Nanobody mutations at the interface with an Acinetobacter pentapeptide repeat protein

The target is a pentapeptide repeat-containing protein from an unclassified Acinetobacter, or possibly one domain of it. The site comprises a strand, an alanine-rich helix and nearby loops.

Target sequence: MTQNHEIKNRWTGEVLFTCEIPEGMESGMIARHVAEAAIAADANLRDANLRGADLYDADLRDADLYDADLRDADLRGANLRGANLRGAN

Starting nanobody (VHH) sequence: QVQLQESGGGLVQAGGSLRLSCKASGIDFSKSVMTWYRQAPGKERELVALITNGGVTATVDSVKGRFTISRDNVQNTVYLEMNNLKPEDTAVYYCNAKESGERPGYWGQGTQVTVSS

The predicted pose of the binder on its target:
Amino acid sequence: MTQNHEIKNRWTGEVLFTCEIPEGMESGMIARHVAEAAIAADANLRDANLRGADLYDADLRDADLYDADLRDADLRGANLRGANLRGAN
Amino acid sequence: QVQLQESGGGLVQAGGSLRLSCKASGIDFSKSVMTWYRQAPGKERELVALITNGGVTATVDSVKGRFTISRDNVQNTVYLEMNNLKPEDTAVYYCNAKESGERPGYWGQGTQVTVSS
């Protein structure tokens, strides 16, 4: 059974992006793959709640993460070329 | 040299089904995000569905529940299974590949899907 996964606005809880996770994906990989899917879809990730997200080695190029909540996120090895991180914490 | 070849388009009656294929060569397919776009006459090209290298999928609301994207990393092919087709699905469908670490992506030539009422 596939699982729906959502990225939500940090302030309002509004759903910014929804995707389906294949069976068998390890929980530690989910956040990276969801974020990459959202960026590939050109989803609006301004104000995204990514607190605690495991984004190790994630491809986040050109992402618009203005005011995103990245507290406690793991961004080691992530590719942030061209990303907008203004206001993100 | 990157090549993306779409196939499987055609004419179908409303309510029918088609499966589109896009075979890729010249890229590291297993690390690529594969996306289907479509463009109807007089309209902007729009995203239909995507699948990441890890198998995460997203589909646009207008086709959710009717279209399914999948990939075969052995055959270097991405598929779009289209069910319950409607006349508004009529468009040229394009395959796009974004290799990890690379922008912009690569585009196929497109395949026509025509849905008659």

Nothing here is measured; all structures and effects are predicted. Numbering runs sequentially along each chain and follows no antibody scheme.

At the start, the binder's framework Leu47 and CDR2 residues Leu50 and Thr52 cover a helical patch of target Ala37, Ala40 and Ala41. Binder Val56, Thr57 and Ala58 follow the target strand, and Arg103 in CDR3 forms a salt bridge with target Asp62.

Incorporating Thr52Ser + Glu99Arg is predicted to leave affinity about the same. Ser52 loses threonine's contact with target Ala37, and Arg99 loses a glancing one with target Arg61, while binder Val33 settles against target Ala40. Neither lost contact appears essential. The starting design stays.

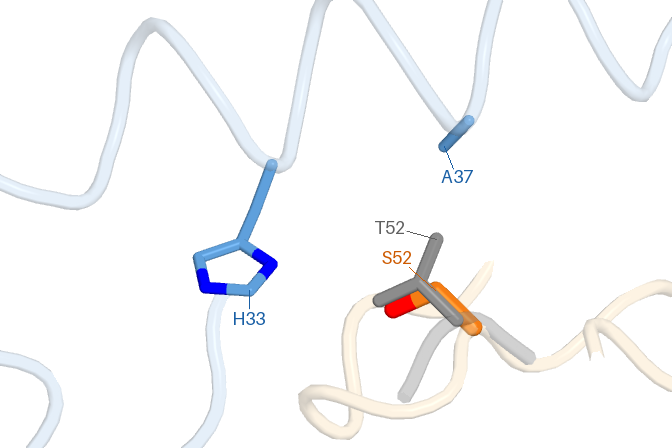
Thr52Ser beside target His33 and Ala37, with the old side chain gray, the new one orange and target residues blue. Throughout, dashed lines are the polar contacts of just the one model drawn; the discussion ignores those that don't recur across predictions.

Upon Val56Leu + Thr57Asn, the complex is predicted to form far less readily. Val56 had nestled among target Cys19, Ile21, Met25 and His33, and Thr57 had a backbone-to-backbone hydrogen bond with target Glu20. The mutant cannot be placed reliably. Both mutations remove beta-branched residues, which favor an extended backbone, so strand pairing may suffer.

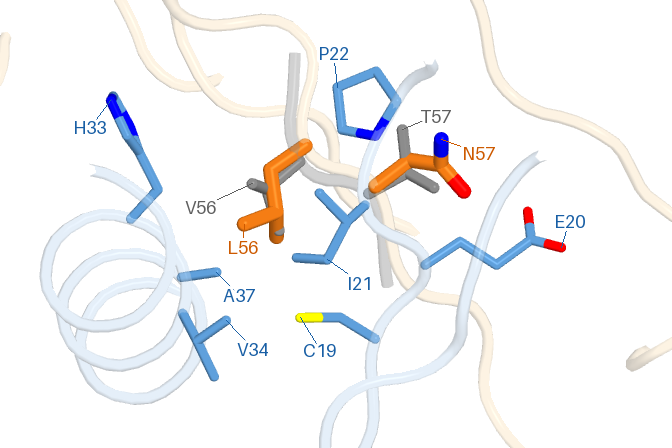
Val56Leu + Thr57Asn near target Cys19, Glu20, Ile21 and His33.

The Val56Ile + Thr57Arg mutant seems, in prediction, to bind about as strongly as the starting design. Ile56, still beta-branched, keeps valine's contacts and reaches target Val34. Arg57 keeps the backbone bond to target Glu20 and adds a salt bridge to it, while binder Leu50 loses target Ala37. Neither mutation is kept.

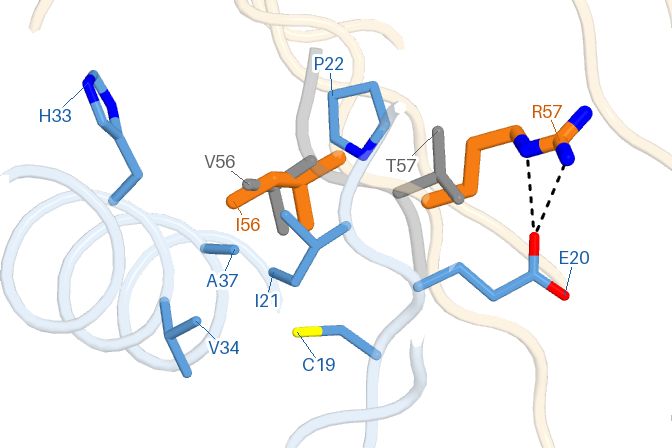
Val56Ile + Thr57Arg near target Glu20, Ile21 and Val34.

With Asn53Tyr + Gly54Ala, the binder's predicted affinity rises. Asn53 only grazed target His33, whereas the longer Tyr53 hydrogen-bonds to target Glu36. Ala54 rests against target His33, which glycine hardly reached. Binder Val56 trades target Met25 and His33 for Ala37, which binder Leu50 releases. A closer fit to the helix may explain the gain, though the mutations' shares are unknown. Both are carried forward.

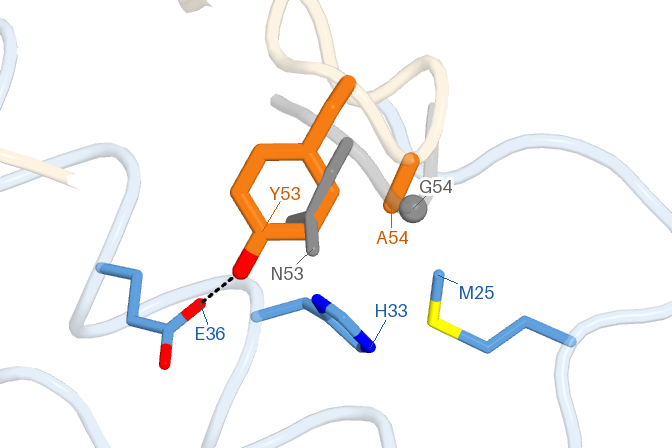
Asn53Tyr + Gly54Ala with target Met25, His33 and Glu36.

Bearing Val56Trp + Glu102Asp, the binder is expected to bind far less strongly than the best design so far. Val56 had fitted against target Cys19, Ile21 and Ala37, while Glu102 merely brushed target Arg61. No dependable complex emerges, plausibly because an indole is too bulky for the space between strand and helix.

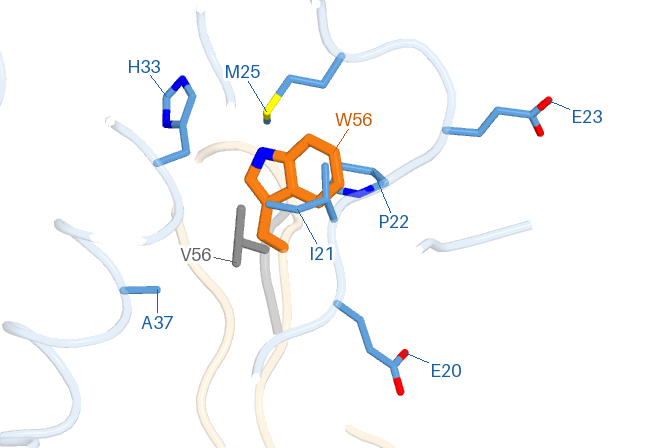
Val56Trp, laid onto the earlier design's pose, near target Ile21, Met25, His33 and Ala37.

Incorporating Gly101Lys + Arg103Leu is not expected to alter affinity much. Lys101 leans on target Ile39, while Leu103 gives up arginine's now faint contacts with target Ile39 and Asp62. Binder Tyr53 and Val56 pick up target His33. These CDR3 positions appear tolerant, and the pair is set aside.

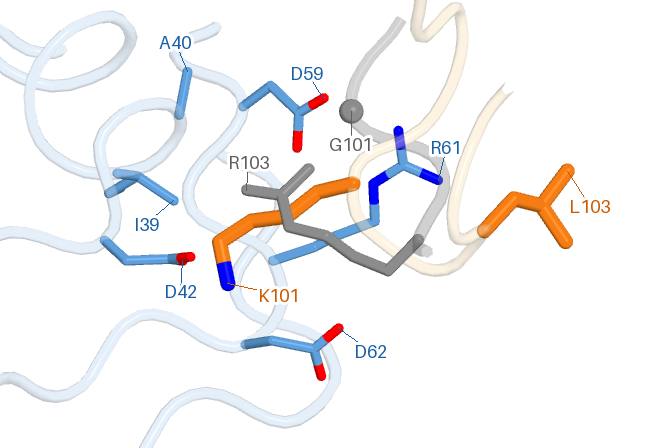
Gly101Lys + Arg103Leu near target Ile39, Arg61 and Asp62.

Upon Leu50Phe + Tyr53Trp, the modelled complex forms far less readily. Leu50 covered target Ala40 and Ala41; Phe50 lies on target Phe17, Ala37 and Ala41. Binder Leu47 and Ala58 lose target Ala41 and Phe17, respectively, suggesting that the ring crowds its neighbors. Trp53 meets target His33 but lacks tyrosine's hydrogen bond to Glu36, so either mutation could contribute.

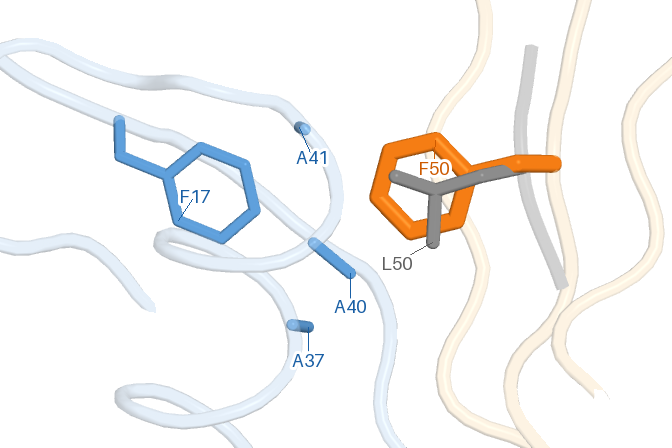
Leu50Phe among target Phe17, Ala37, Ala40 and Ala41.

The Leu50Tyr + Gly55Ala mutant is computed to bind far less strongly than the best design so far. Its placement is too uncertain to read new contacts. Gly55 only skirted target Glu20 and Pro22, whereas Leu50 sat directly on the target helix, where an aromatic ring may not fit.

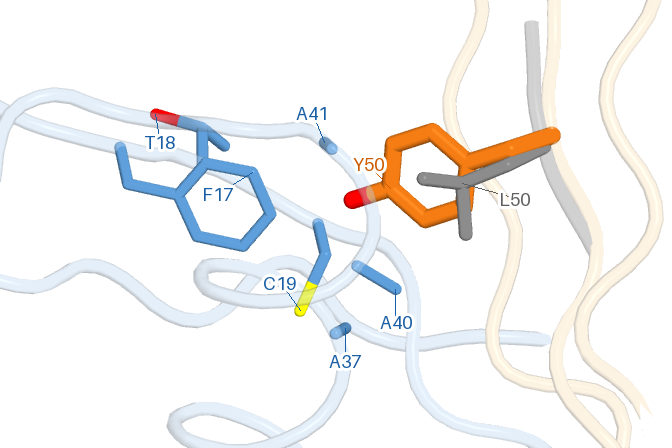
Leu50Tyr near target Phe17, Ala37, Ala40 and Ala41.

With Ser100Thr + Arg103His, predicted affinity holds steady. Where serine made only light contact, Thr100 presses on target Asp59 and forms a backbone hydrogen bond to target Arg61. His103, like arginine, scarcely reaches target Asp62. The closer approach to these loop residues brings no evident benefit, and the pair is dropped.

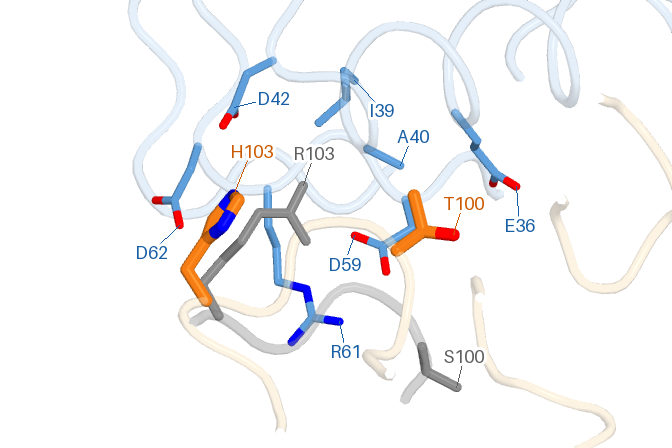
Ser100Thr + Arg103His near target Asp59, Arg61 and Asp62.

Bearing Leu50Phe + Ser100Leu, the binder is predicted to bind much more weakly. Leu100 gains contacts with target Glu36, Ala40 and Asp59 and a backbone hydrogen bond to target Arg61. Phe50 again shifts toward target Phe17, and binder Leu47 again loses target Ala41. The repeat with a different partner mutation suggests that phenylalanine disrupts this patch.

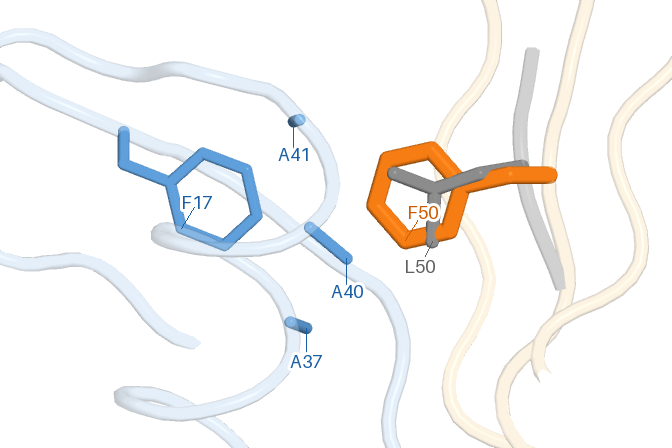
Leu50Phe with target Phe17, Ala37, Ala40 and Ala41.

Incorporating Val33Tyr + Ala58Ser is predicted to make little difference to affinity. In CDR1, Tyr33 covers target Ala40, which valine hardly touched, and hydrogen-bonds to target Glu36. Ser58 keeps alanine's contacts with target Phe17 and Cys19 and bonds to the backbone of target Thr18. The new bonds may only repay the cost of taking polar groups out of water. Neither mutation is kept.

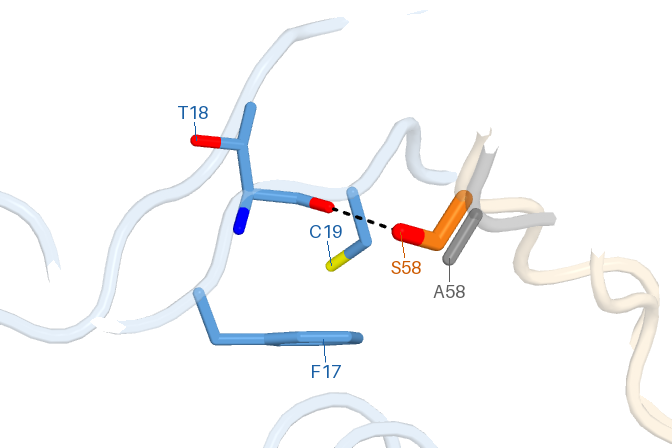
Ala58Ser beside target Phe17, Thr18 and Cys19.

Upon Val56Ala + Ser100Thr, the complex is expected to form far less readily. Ala56 only skims the target from Cys19 to Pro22, losing valine's snug fit against Cys19, Ile21 and Ala37. Thr100 makes no lasting contact here. Since it was tolerated earlier, an underfilled hydrophobic space at binder position 56 is the likelier cause.

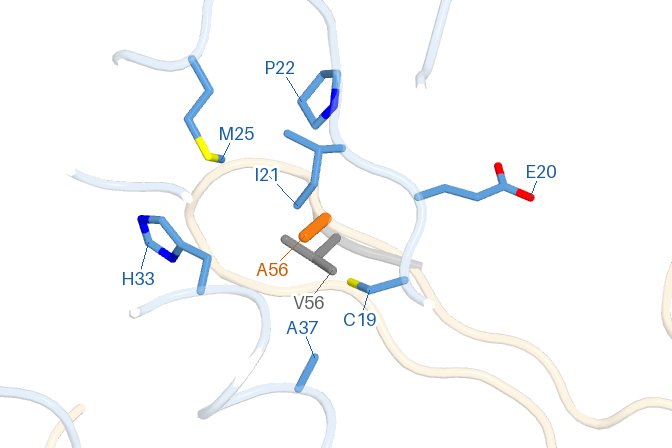
Val56Ala near target Cys19, Ile21 and Ala37.

The Ala54Ser + Val56Tyr mutant seems, by computation, to bind far less strongly than the best design so far. It finds no reliable arrangement on the target. Serine puts a hydroxyl where Ala54 met target His33, and tyrosine probably overfills valine's place beside target Cys19 and Ile21, but the effects cannot be separated.

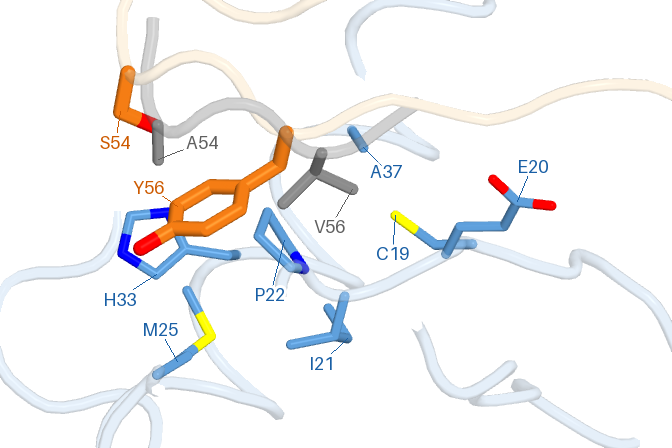
Ala54Ser + Val56Tyr near target Cys19, Ile21, His33 and Ala37.

With Ala58Val + Gly101Asn, predicted affinity rises. Val58 rests on target Phe17, though it loses alanine's contact with Cys19. Asn101 lightly touches target Glu36, Ile39 and Ala40, besides glycine's neighbors Asp59 and Arg61. Binder Tyr53 and Val56 gain target His33, and binder Arg103 forms a salt bridge with target Asp42. Valine may suit the strand and its aromatic partner, and asparagine may reposition CDR3, but neither is tested alone. Both are carried forward.

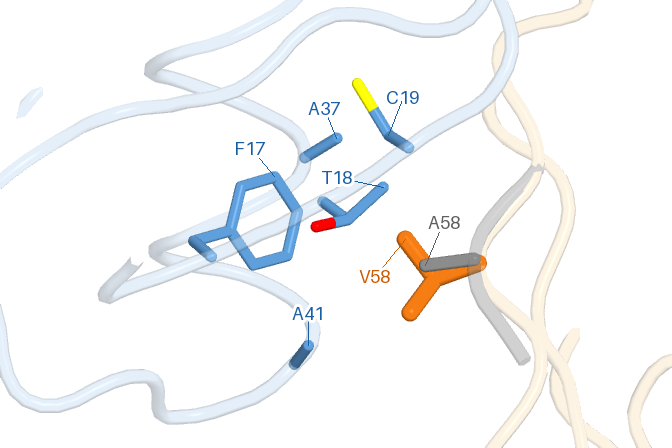
Ala58Val near target Phe17, Cys19 and Ala41.

Bearing Leu50Ala + Gly55Leu, the binder is expected to bind less strongly than the best design so far. Ala50 loses leucine's hold on target Ala40 and Ala41, probably leaving that nonpolar surface poorly covered. New contacts, including Leu55 against target Pro22 and a hydrogen bond from binder Tyr37 to target Asp42, do not make up the difference.

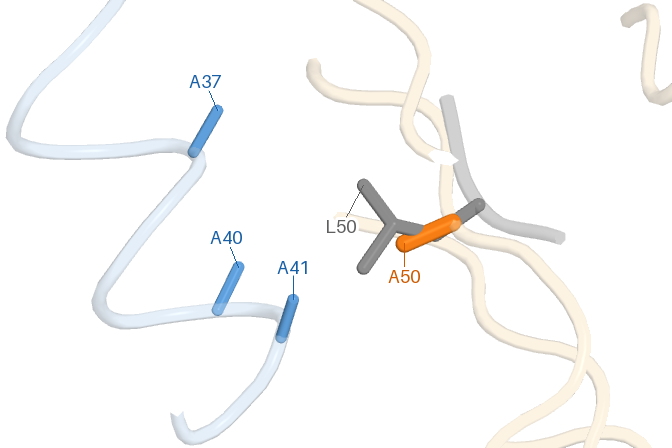
Leu50Ala facing target Ala37, Ala40 and Ala41.

Incorporating Gly55Phe + Ser100Tyr leaves computed affinity about level. Phe55 lies against target Pro22. Tyr100 reaches further than serine, contacting target Asp59 and hydrogen-bonding to target Arg32 and the backbone of target Asp57. Other hydrogen bonds appear too, but binder Val56 loses target His33 and binder Arg103 loses its salt bridge, perhaps offsetting the gains. The pair is not kept.

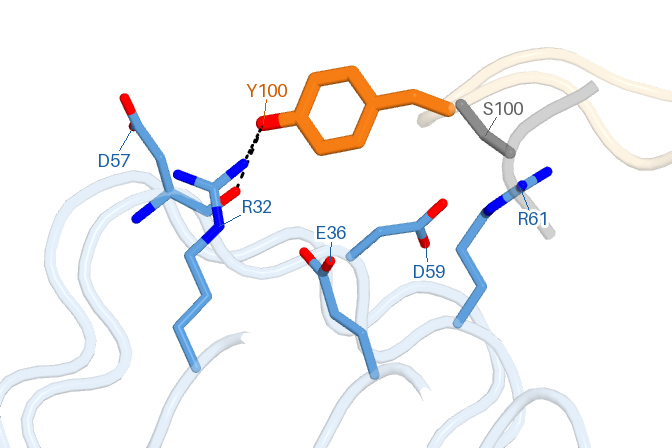
Ser100Tyr near target Arg32, Asp57 and Asp59.

Upon Gly55Ala + Glu102Ser, the modelled complex forms about as readily. Ala55 sits more closely on target Pro22 than glycine did, and Ser102, like glutamate, only brushes target Arg61. The pair is left behind, but tolerance of Gly55Ala here points to tyrosine as the likelier problem in Leu50Tyr + Gly55Ala.

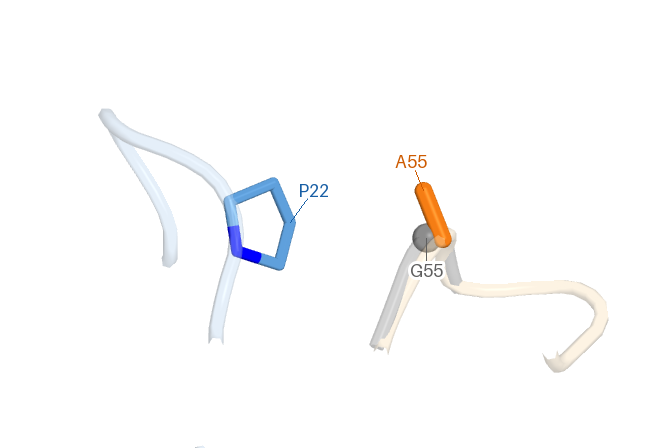
Gly55Ala beside target Pro22.

The Gly55Ser + Ser100Glu mutant is predicted to bind about as strongly as the best design so far. Ser55 also meets target Pro22, while binder Val56 loses target His33. Glu100 makes a backbone hydrogen bond to target Arg61 but no salt bridge, despite their opposite charges. Neither mutation is adopted.

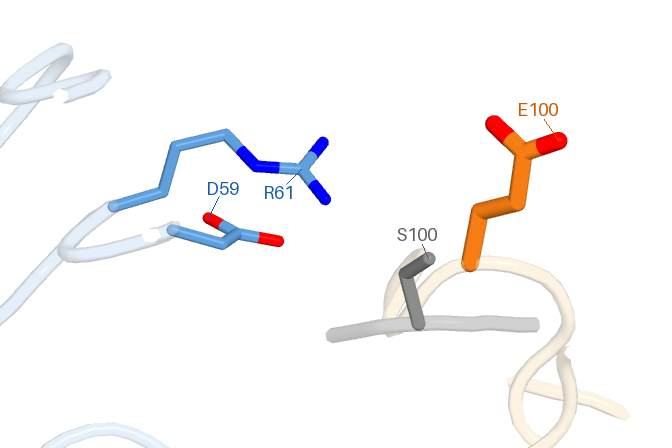
Ser100Glu near target Asp59 and Arg61.

With Leu50Lys + Glu102Gln, predicted affinity falls sharply, and no trustworthy bound structure results. Glu102 was only marginally in touch with target Arg61. The more plausible cause is lysine's charge replacing leucine against target Ala40 and Ala41, whose methyl groups cannot compensate for burying it.

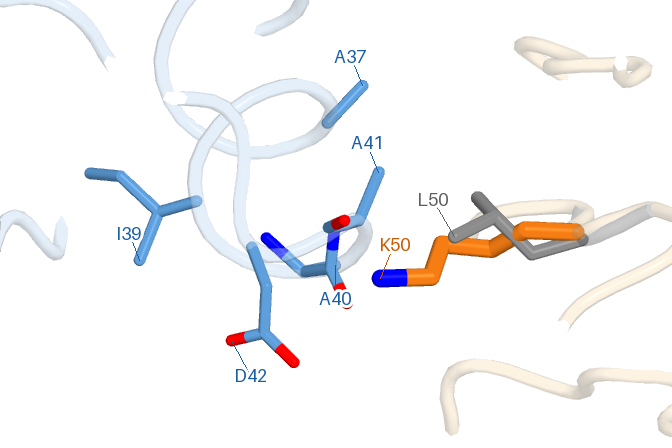
Leu50Lys, laid onto the earlier design's pose, near target Ala40, Ala41 and Asp42.

The best design overall carries Asn53Tyr + Gly54Ala + Ala58Val + Gly101Asn. It is predicted to bind far better than the start, with a confidently modelled interface.

Final sequence: QVQLQESGGGLVQAGGSLRLSCKASGIDFSKSVMTWYRQAPGKERELVALITYAGVTVTVDSVKGRFTISRDNVQNTVYLEMNNLKPEDTAVYYCNAKESNERPGYWGQGTQVTVSS

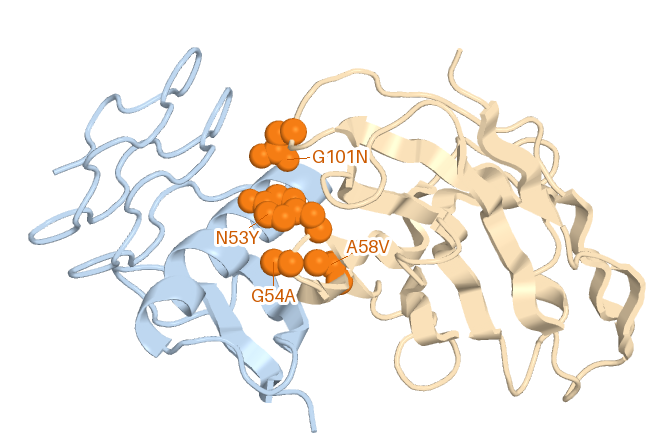
The whole final complex, with the target pale blue, the binder pale orange and side chains that differ from the start as orange spheres.

The predictions favor a closely fitted, largely nonpolar CDR2, although each position's preference is inferred from paired mutations. Binder Leu47, Leu50 and Thr52 cover the target's helical alanines, with leucine preferred at 50. Position 56 suits a beta-branched hydrophobic residue, valine or isoleucine, against target Cys19 and Ile21, while the backbone at 57 pairs with target Glu20. The favored additions are Tyr53 with Ala54, engaging target His33 and Glu36, and Val58 on target Phe17 together with Asn101. Binder Arg103 ends up bonded to target Asp42 and the backbone of target Ile39.

The predictions disfavor aromatic residues, lysine or alanine at binder position 50, and leucine, aromatic residues or alanine at 56. Position 55 and much of CDR3 accept varied side chains, but extra contacts with target Pro22, Asp59 or Arg61 are not enough to raise predicted affinity.